The target was PaREP15, a coiled-coil protein from Thermoproteaceae. Its binding site lay on helices and combined a strip of methionine, leucine and tyrosine side chains with several acidic residues.

Target sequence: MDLSKLMSLLLSKGVNYVIAQLPGWISRKEVSREDAELILTYAMMSKLDDLGKKIDGLGNKMDELGKKIDARFDELGRKIDDLRREIDSMHKEMVDRLDFISNQLRVLNSNIAATYELTSKAMTRLMESSIAPTRT

The starting design was an 80-residue minibinder that faced this site with its first and third helices.

Starting sequence: SIQAMLEKPGRRLKRFLRRAVRESGGMGKAEAQELIRQLEEALAELRAEKDPKKRRKIMKRVLKIVKKMFFLIVFISINN

This is the structural model for those sequences.
């Protein structure tokens, strides 16, 4: 097999096919050692080029993933800020409600004290009326 | 390393190309000399460059030169 046929196979069937066949061709002396070395050298360089292209593609996908991760972190940051504002609002409302309840309890306590005073005075007058029933 | 992975095949292709030109009585000599010059220049640039992205560009150029060298070798050998 001459170099022209080798080149034809390389172009038509690809580098992987030729690499797979080379050991058999060499052992059967269908290809010269020099031609085999030349073809193998090119095949190795072709494989390096293929790997470089795959690495480039992976790099692009990693860049895209990084952009998506950054966007999601920004979104989470905004949601955390929204929740913090909501919690602050709920805390203020709770404080306001507790102040209202505290004022109502203060008023109730004042009313209880006034009621006790009135009841005590009424009881005293009732007992005085009952103790002093007679003259002279 | 990538540098080592390119330099050894590069030397082999230079040897093959020089032999093909010599055995053909000078067929393609000018183009061969230019490709060899380009390869040596690209490999020297690769040795000096530290930025990974720029190193990848230079590597791609080396591989293109190697491809041209290979096809020139085949052309000379077939037509000798």
């Amino acid at each position: 097999m001459d170099l022209s046929k080798l080149m034809s196979l390389l172009l038509s069937k690809g580098v992987n096919y030729v690499i797979a066949q080379l050991p058999g061709w060499i052992s059967r002396k269908e290809v010269s050692r020099e031609d085999a070395e030349l073809i193998l050298t090119y095949a190795m360089m072709s494989k390096l080029d293929d790997l470089g292209k795959k690495i480039d593609g992976l790099g692009n996908k990693m860049d895209e993933l990084g952009k998506k991760i950054d966007a999601r972190f920004d979104e989470l940051g905004r949601k955390i800020d929204d929740l913090r504002r909501e919690i602050d609002s709920m805390h203020k409302e709770m404080v306001d409600r507790l102040d209202f309840i505290s004022n109502q309890l203060r008023v109730l306590n004042s009313n209880i004290a006034a009621t006790y005073e009135l009841t005590s005075k009424a009881m005293t007058r009732l007992m005085e009326s009952s103790i002093a029933p007679t003259r002279t | 390393s990538i540098q080592a992975m390119l330099e050894k095949p590069g030397r082999r292709l230079k040897r093959f190309l020089r032999r093909a030109v010599r055995e053909s009585g000078g067929m393609g000599k000018a183009e061969a000399q230019e490709l060899i010059r380009q390869l040596e220049e690209a490999l020297a640039e690769l040795r000096a460059e530290k930025d990974p992205k720029k190193r990848r560009k230079i590597m791609k150029r080396v591989l293109k030169i190697v491809k041209k060298m290979f096809f020139l070798i085949v052309f000379i050998s077939i037509n000798n």

All structures and binding changes described here came from computational prediction, and none was measured. Each candidate was built on the best design so far, called the template, and compared with it. Edits were always to the binder.

## Candidate 1: Ala74

This candidate had alanine in place of Val74, a third-helix residue that rested against the target's Leu3 and Met7. The edit was expected to weaken the complex greatly. The binder could no longer be placed reliably, perhaps because alanine was too short to reach those hydrophobic partners.

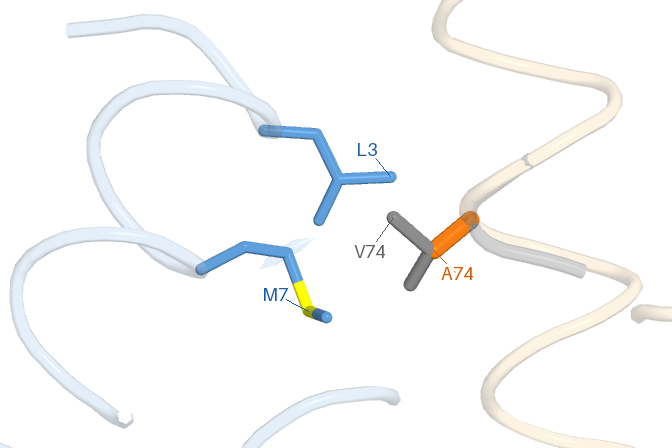
Alanine (orange) in place of Val74 (gray), with the target's Leu3 and Met7 in blue. These views use one predicted model apiece and draw its polar contacts as dashes; the description keeps to bonds found in a majority of the models.

## Candidate 2: Phe74

Phenylalanine in place of Val74 altered the same contact with target Leu3 and Met7. Against the template, predicted binding was judged far worse. No dependable bound structure emerged. Taken with the alanine result, this suggested a space that needed filling but had little room for a ring.

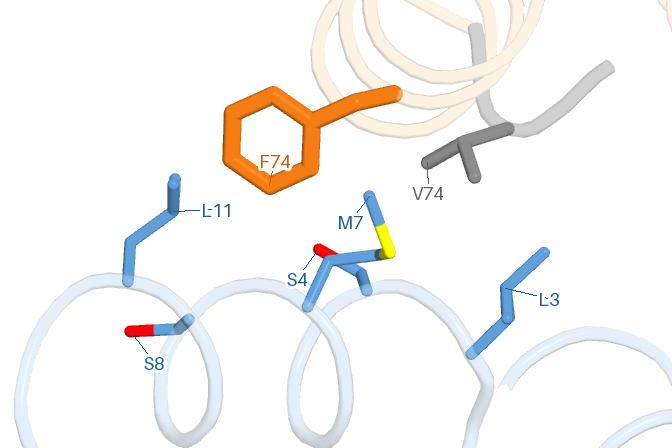
Phenylalanine in place of Val74, with target Leu3, Ser4, Met7, Ser8 and Leu11.

## Candidate 3: Leu67

Leucine went in place of Lys67, which only grazed target Tyr42 from the third helix. Following this edit, the binder was predicted to bind much less tightly. Its position on the target became uncertain, a loss that the lysine's faint contact did not explain.

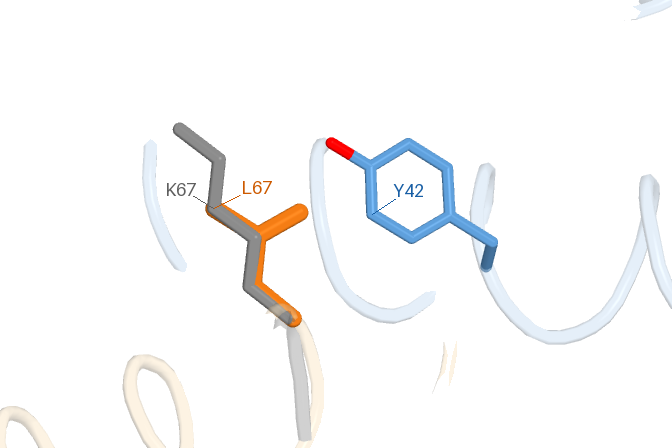
Leucine in place of Lys67, overlaid on the earlier design's pose beside target Tyr42.

## Candidate 4: Arg60

This edit put arginine in place of Lys60, a third-helix residue salt-bridged to target Asp56. It was expected to leave the complex about as strong as before, and the template stood. Arginine kept the bridge, hydrogen-bonded to the backbone of target Gly52 and lay against target Lys53, while the binder's own Lys53 paired with target Asp63. Either positive side chain apparently sufficed.

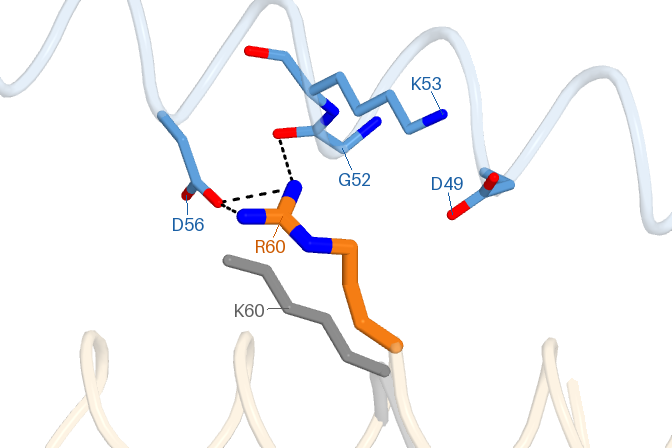
Arginine in place of Lys60, with target Asp49, Gly52, Lys53 and Asp56.

## Candidate 5: Met16

On the first helix, methionine went in place of Phe16, whose ring covered target Glu37 and Leu38. The variant's modelled binding was judged worse than the template's. No clear binding arrangement was found; a flexible chain probably could not replace the ring's broad, rigid surface.

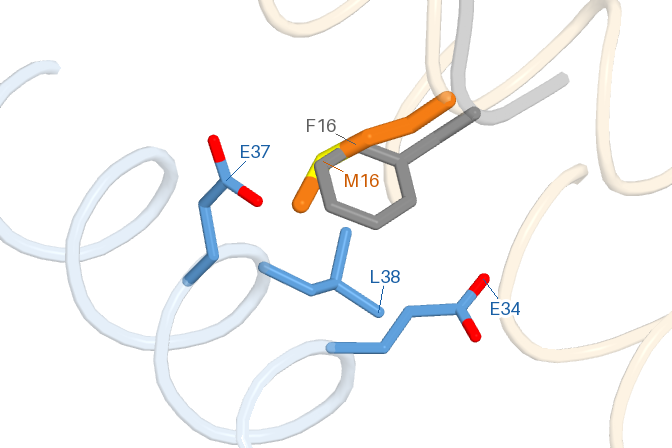
Methionine in place of Phe16, with target Glu34, Glu37 and Leu38.

## Candidate 6: Ile63

Isoleucine went in place of Leu63, which met target Met45, Leu48 and Asp49 from the third helix. Afterward, the binder was predicted to hold about as tightly as the template, which was retained. Isoleucine touched Met45 and Asp49 but not Leu48, and binder Lys67 gained a salt bridge to Asp49. The loss and gain may have balanced.

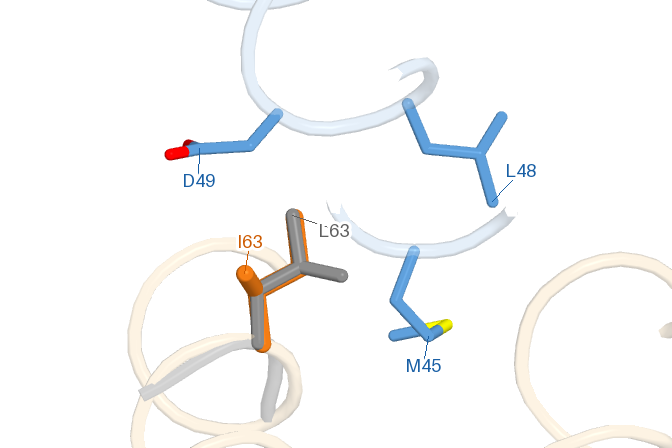
Isoleucine in place of Leu63, with target Met45, Leu48 and Asp49.

## Candidate 7: Tyr73

This candidate carried tyrosine in place of Ile73, a third-helix residue seated against target Leu38. The edit was expected to weaken the complex severely. It left no trustworthy bound structure, possibly because a bulky ring with a polar tip fitted poorly into a close aliphatic contact.

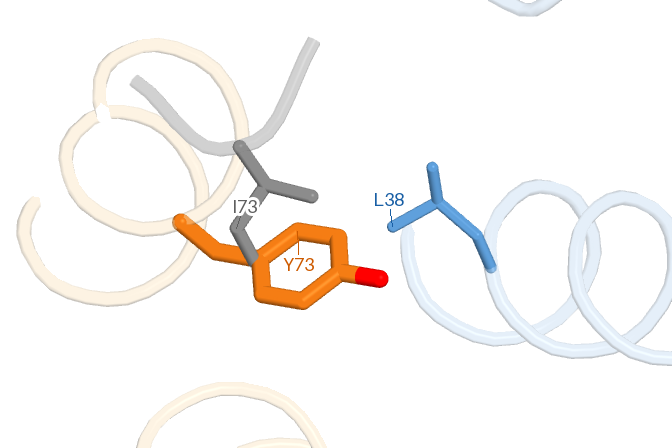
Tyrosine in place of Ile73, with target Leu38.

## Candidate 8: Tyr67

Here tyrosine stood in place of Lys67, the residue that skimmed target Tyr42. Its predicted binding was judged better, and it became the template. The ring packed against target Tyr42 and Met45. Binder Leu13 also reached Met45, binder Arg56 shifted its packing from target Ile55 to Gly52, and binder Phe70 lost target Ile39. Aromatic rings associate well with other rings and with methionine sulfur, which may explain why tyrosine helped where leucine had not.

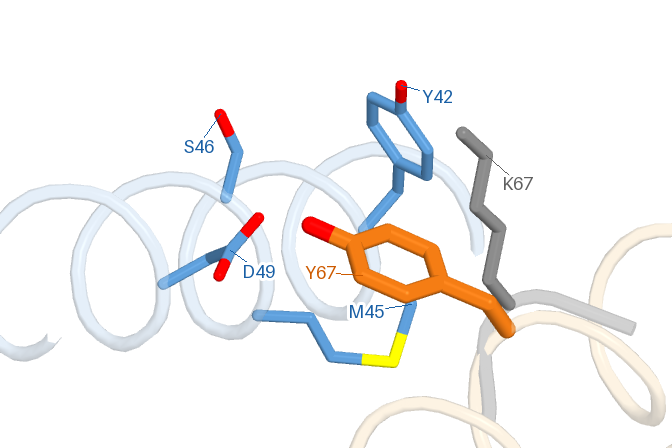
Tyrosine in place of Lys67, with target Tyr42, Met45, Ser46 and Asp49.

## Candidate 9: Tyr12

Tyrosine went in place of Arg12, a first-helix residue that in this template only brushed target Glu37, Thr41 and Met44. Following the edit, the binder was predicted to bind about as tightly, so arginine stayed. Tyrosine scarcely reached Thr41, though binder Phe71 gained contact with target Tyr42. Position 12 seemed to contribute little with either residue.

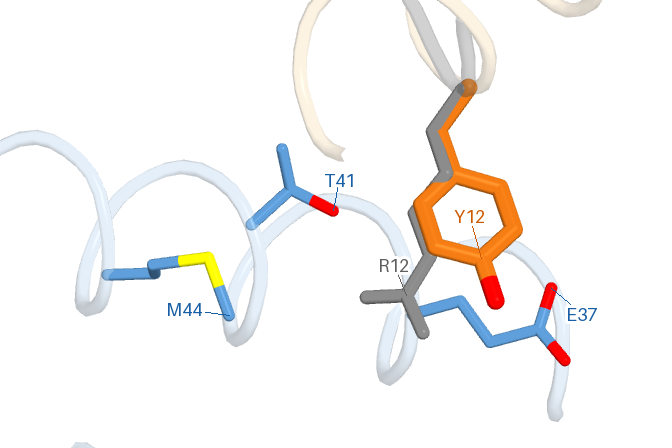
Tyrosine in place of Arg12, with target Glu37, Thr41 and Met44.

## Candidate 10: Met16 and Leu73

This candidate combined methionine in place of Phe16 with leucine in place of Ile73. Both old residues leaned on target Leu38, and Phe16 also on Glu37. The pair was expected to weaken the complex greatly, and the binder had no reliable placement. Disturbing the packing around Leu38 from both helices was a plausible cause, but leucine's own share was not isolated.

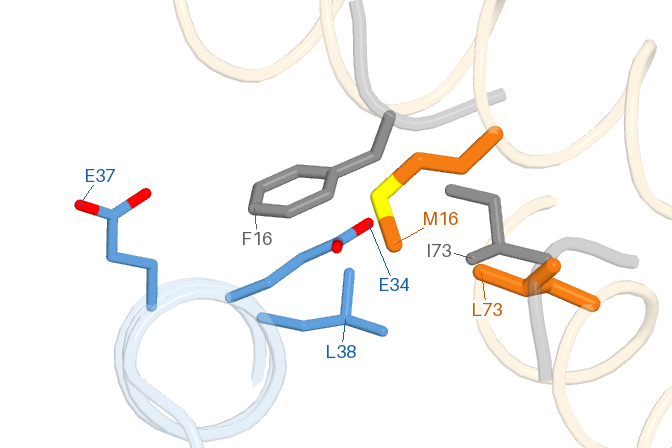
Methionine in place of Phe16 and leucine in place of Ile73, with target Glu34, Glu37 and Leu38.

## Candidate 11: Ala67

Alanine went in place of Tyr67, which lay across target Tyr42 and Met45. Compared with the template, computed binding was judged far worse. The bound arrangement was unresolved, consistent with the ring supplying packing that a methyl group could not.

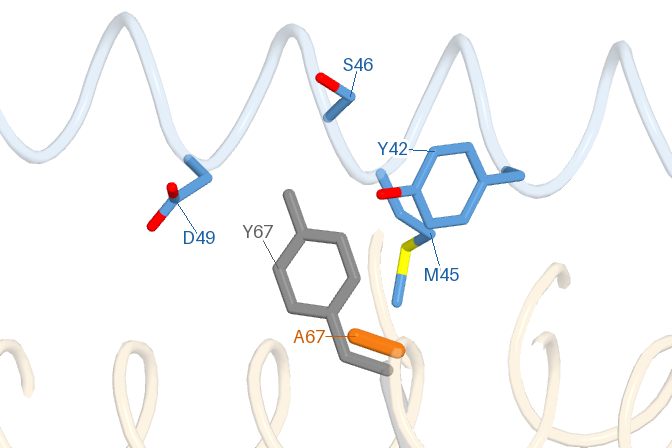
Alanine in place of Tyr67, with target Tyr42, Met45, Ser46 and Asp49.

## Candidate 12: Phe8

The edit put phenylalanine in place of Lys8, a first-helix residue with no consistent target contact. With it, the binder was predicted to bind more tightly, and Phe8 joined Tyr67 in the template. The ring settled on target Met44, while binder Phe16 added contact with target Glu34. The gain probably came from extending the hydrophobic interface over that methionine.

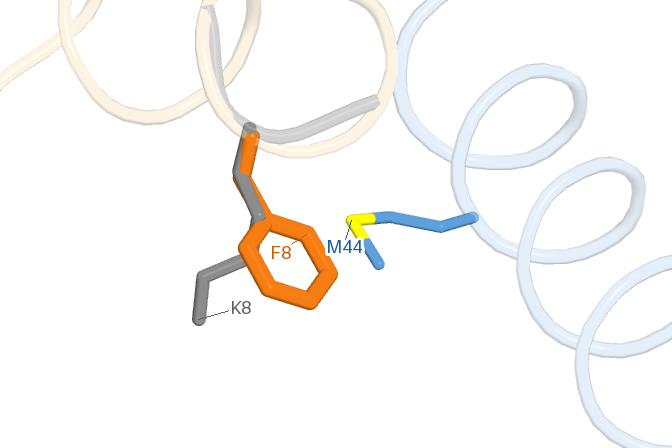
Phenylalanine in place of Lys8, with target Met44.

## Candidate 13: Met6

Methionine went in place of Leu6, which by now made only glancing contact with target Leu48 from the first helix. The edit was expected to leave the complex's strength essentially unchanged and was not kept. Methionine found no lasting partner, suggesting a peripheral position.

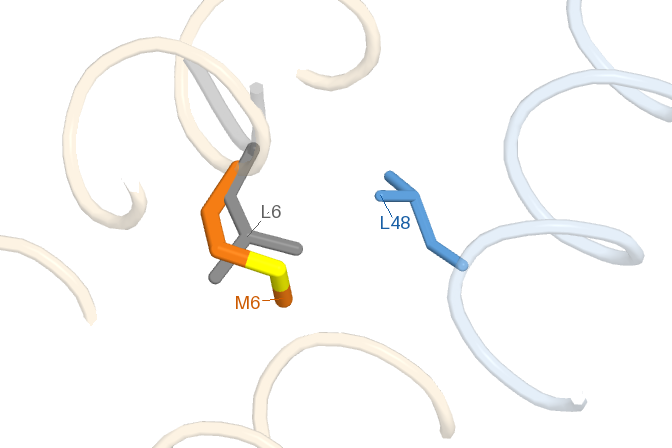
Methionine in place of Leu6, with target Leu48.

## Candidate 14: Lys15

This candidate had lysine in place of Arg15, a first-helix residue without a steady partner on the target. Its predicted binding was judged about equivalent, and the template stood. Lysine likewise made no persistent contact and kept the positive charge, so the interface presumably changed little.

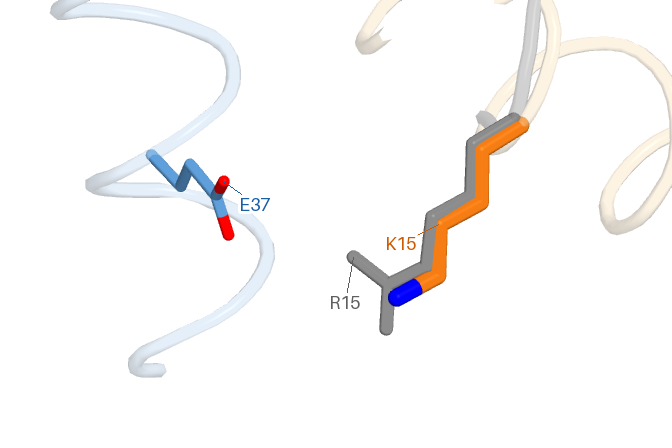
Lysine in place of Arg15, with target Glu37.

## Candidate 15: Met73

Methionine in place of Ile73 changed a side chain that pressed on target Leu38. Following this edit, the binder was predicted to bind far less tightly, and no convincing complex was obtained. Since tyrosine and the paired edit containing leucine had also fared poorly, the position probably depended on isoleucine's compact, beta-branched shape as well as its hydrophobicity.

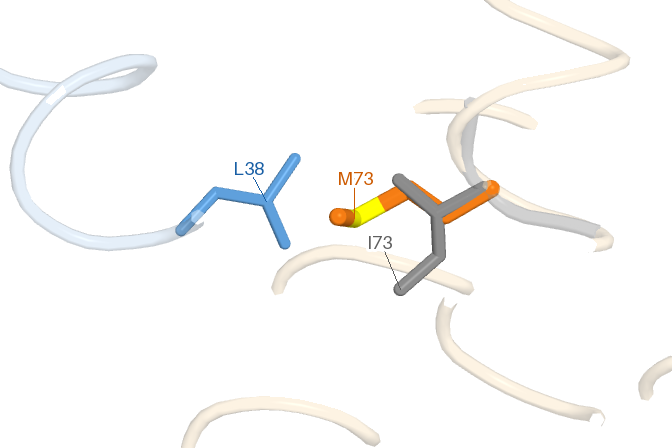
Methionine in place of Ile73, overlaid on the earlier design's pose beside target Leu38.

## Candidate 16: Val71

Valine went in place of Phe71, which in this template contacted target Met7 and Tyr42 from the third helix. The edit was expected to make the complex much weaker. The binder's placement became unreliable, likely because valine was too small to span those residues.

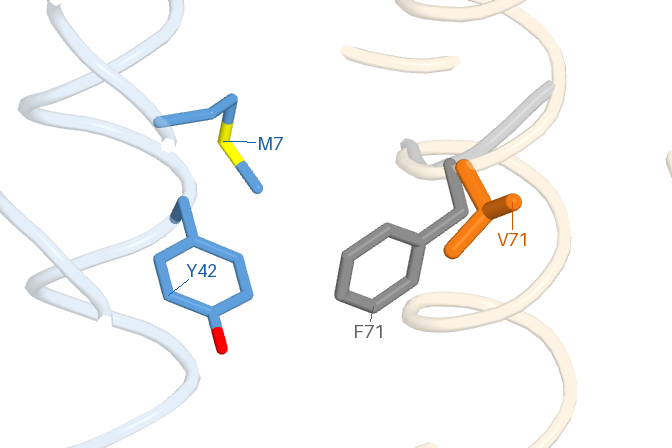
Valine in place of Phe71, with target Met7 and Tyr42.

## Candidate 17: Met66 and Lys77

Two third-helix edits came together: methionine in place of Val66, which touched target Met45, and lysine in place of Ser77, which hardly reached target Leu3. The variant's modelled binding was judged better, and both edits entered the template.

Met66 kept the Met45 contact. Lys77 lay along target Leu3 and Leu38 and formed salt bridges with target Glu34 and Asp35. Binder Leu63 gained packing against target Met45 and Leu48, while binder Pro9 and Phe70 lost theirs against Met45, and binder Glu23 came near the like-charged target Glu34. Lysine's hydrocarbon stem and charged tip appeared well matched to this mixed patch, but neither edit was tested alone, so neither could be credited.

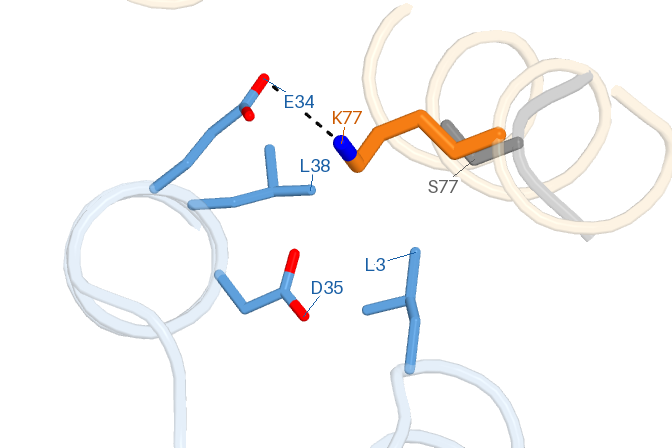
Lysine in place of Ser77, with target Leu3, Glu34, Asp35 and Leu38.

## Candidate 18: Gly5 and Phe67

Glycine in place of Met5 accompanied phenylalanine in place of Tyr67. The first-helix methionine had rested on target Leu48, and the tyrosine on target Tyr42 and Met45. After both edits, the binder was predicted to bind about as tightly as the template, and neither was carried forward. Glycine barely met Leu48, while phenylalanine kept the ring's contacts and added target Asp49. The hydroxyl and the Met5 side chain both looked dispensable, although opposing effects could have cancelled.

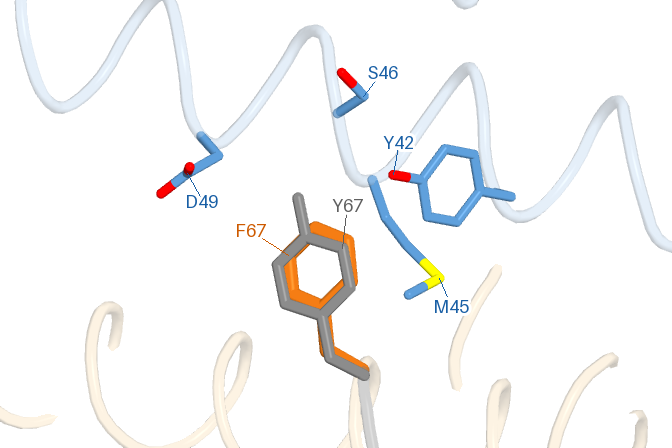
Phenylalanine in place of Tyr67, with target Tyr42, Met45, Ser46 and Asp49.

## Candidate 19: Val70

Valine went in place of Phe70, a third-helix residue nestled among target Met7, Leu38 and Tyr42. The edit was expected to weaken the complex and was not kept. Valine touched Tyr42 and Met45 but no longer packed against Met7 or Leu38. Binder Ile78 also lost target Leu3, while binder Tyr67 gained a hydrogen bond to target Asp49. That bond apparently did not make up for the ring's reach.

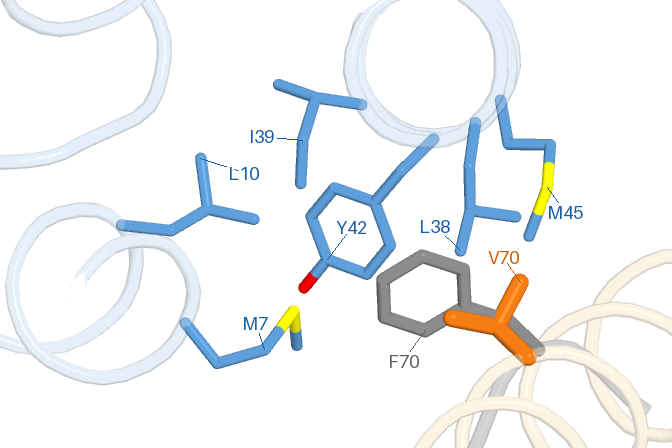
Valine in place of Phe70, with target Met7, Leu10, Leu38, Ile39, Tyr42 and Met45.

## The resulting design

Candidate 17 ranked best overall, with predicted binding far better than the starting design's. It carried phenylalanine in place of Lys8, methionine in place of Val66, tyrosine in place of Lys67 and lysine in place of Ser77.

Final sequence: SIQAMLEFPGRRLKRFLRRAVRESGGMGKAEAQELIRQLEEALAELRAEKDPKKRRKIMKRVLKIMYKMFFLIVFIKINN

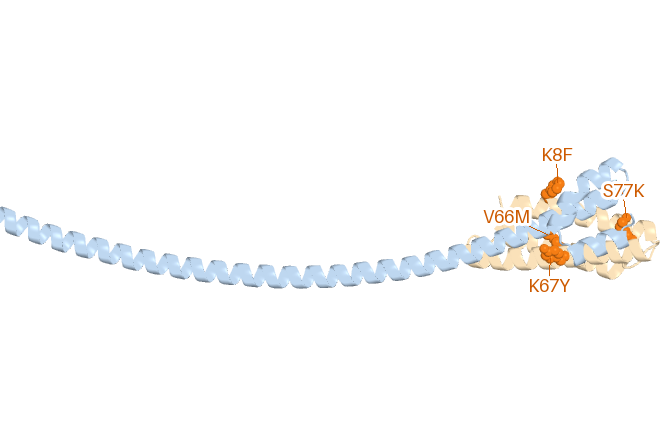
The whole final complex, with the target pale blue, the binder pale orange and the side chains that differ from the start as orange spheres.

## What the target wanted

The predictions favored a closely fitted hydrophobic face over the target's Leu3, Met7, Leu38, Tyr42, Met44 and Met45. Aromatic binder residues carried much of it: Phe8 on Met44, Phe16 on Leu38 and the neighboring glutamates, Phe70 among Met7, Leu38 and Tyr42, and Phe71 on Met7. Binder position 67 also did best with a ring, set against target Tyr42 and Met45. Compact, beta-branched side chains were preferred at binder positions 73 and 74, where every candidate that replaced the isoleucine or valine ranked far lower.

At the acidic ends of the site, the favored designs presented positive charge. Lysine or arginine at binder position 60 paired with target Asp56, and binder Lys77, favored together with Met66, paired with target Glu34 and Asp35. Binder positions 6, 12, 15 and 63 accepted the edits tried without predicted benefit.

The predictions argued against trading the rings at binder positions 16, 67, 70 and 71 for aliphatic side chains, shrinking or enlarging Val74, and putting a bulky or flexible residue in place of Ile73. At these positions they favored a particular shape, and hydrophobicity alone did not appear to be enough.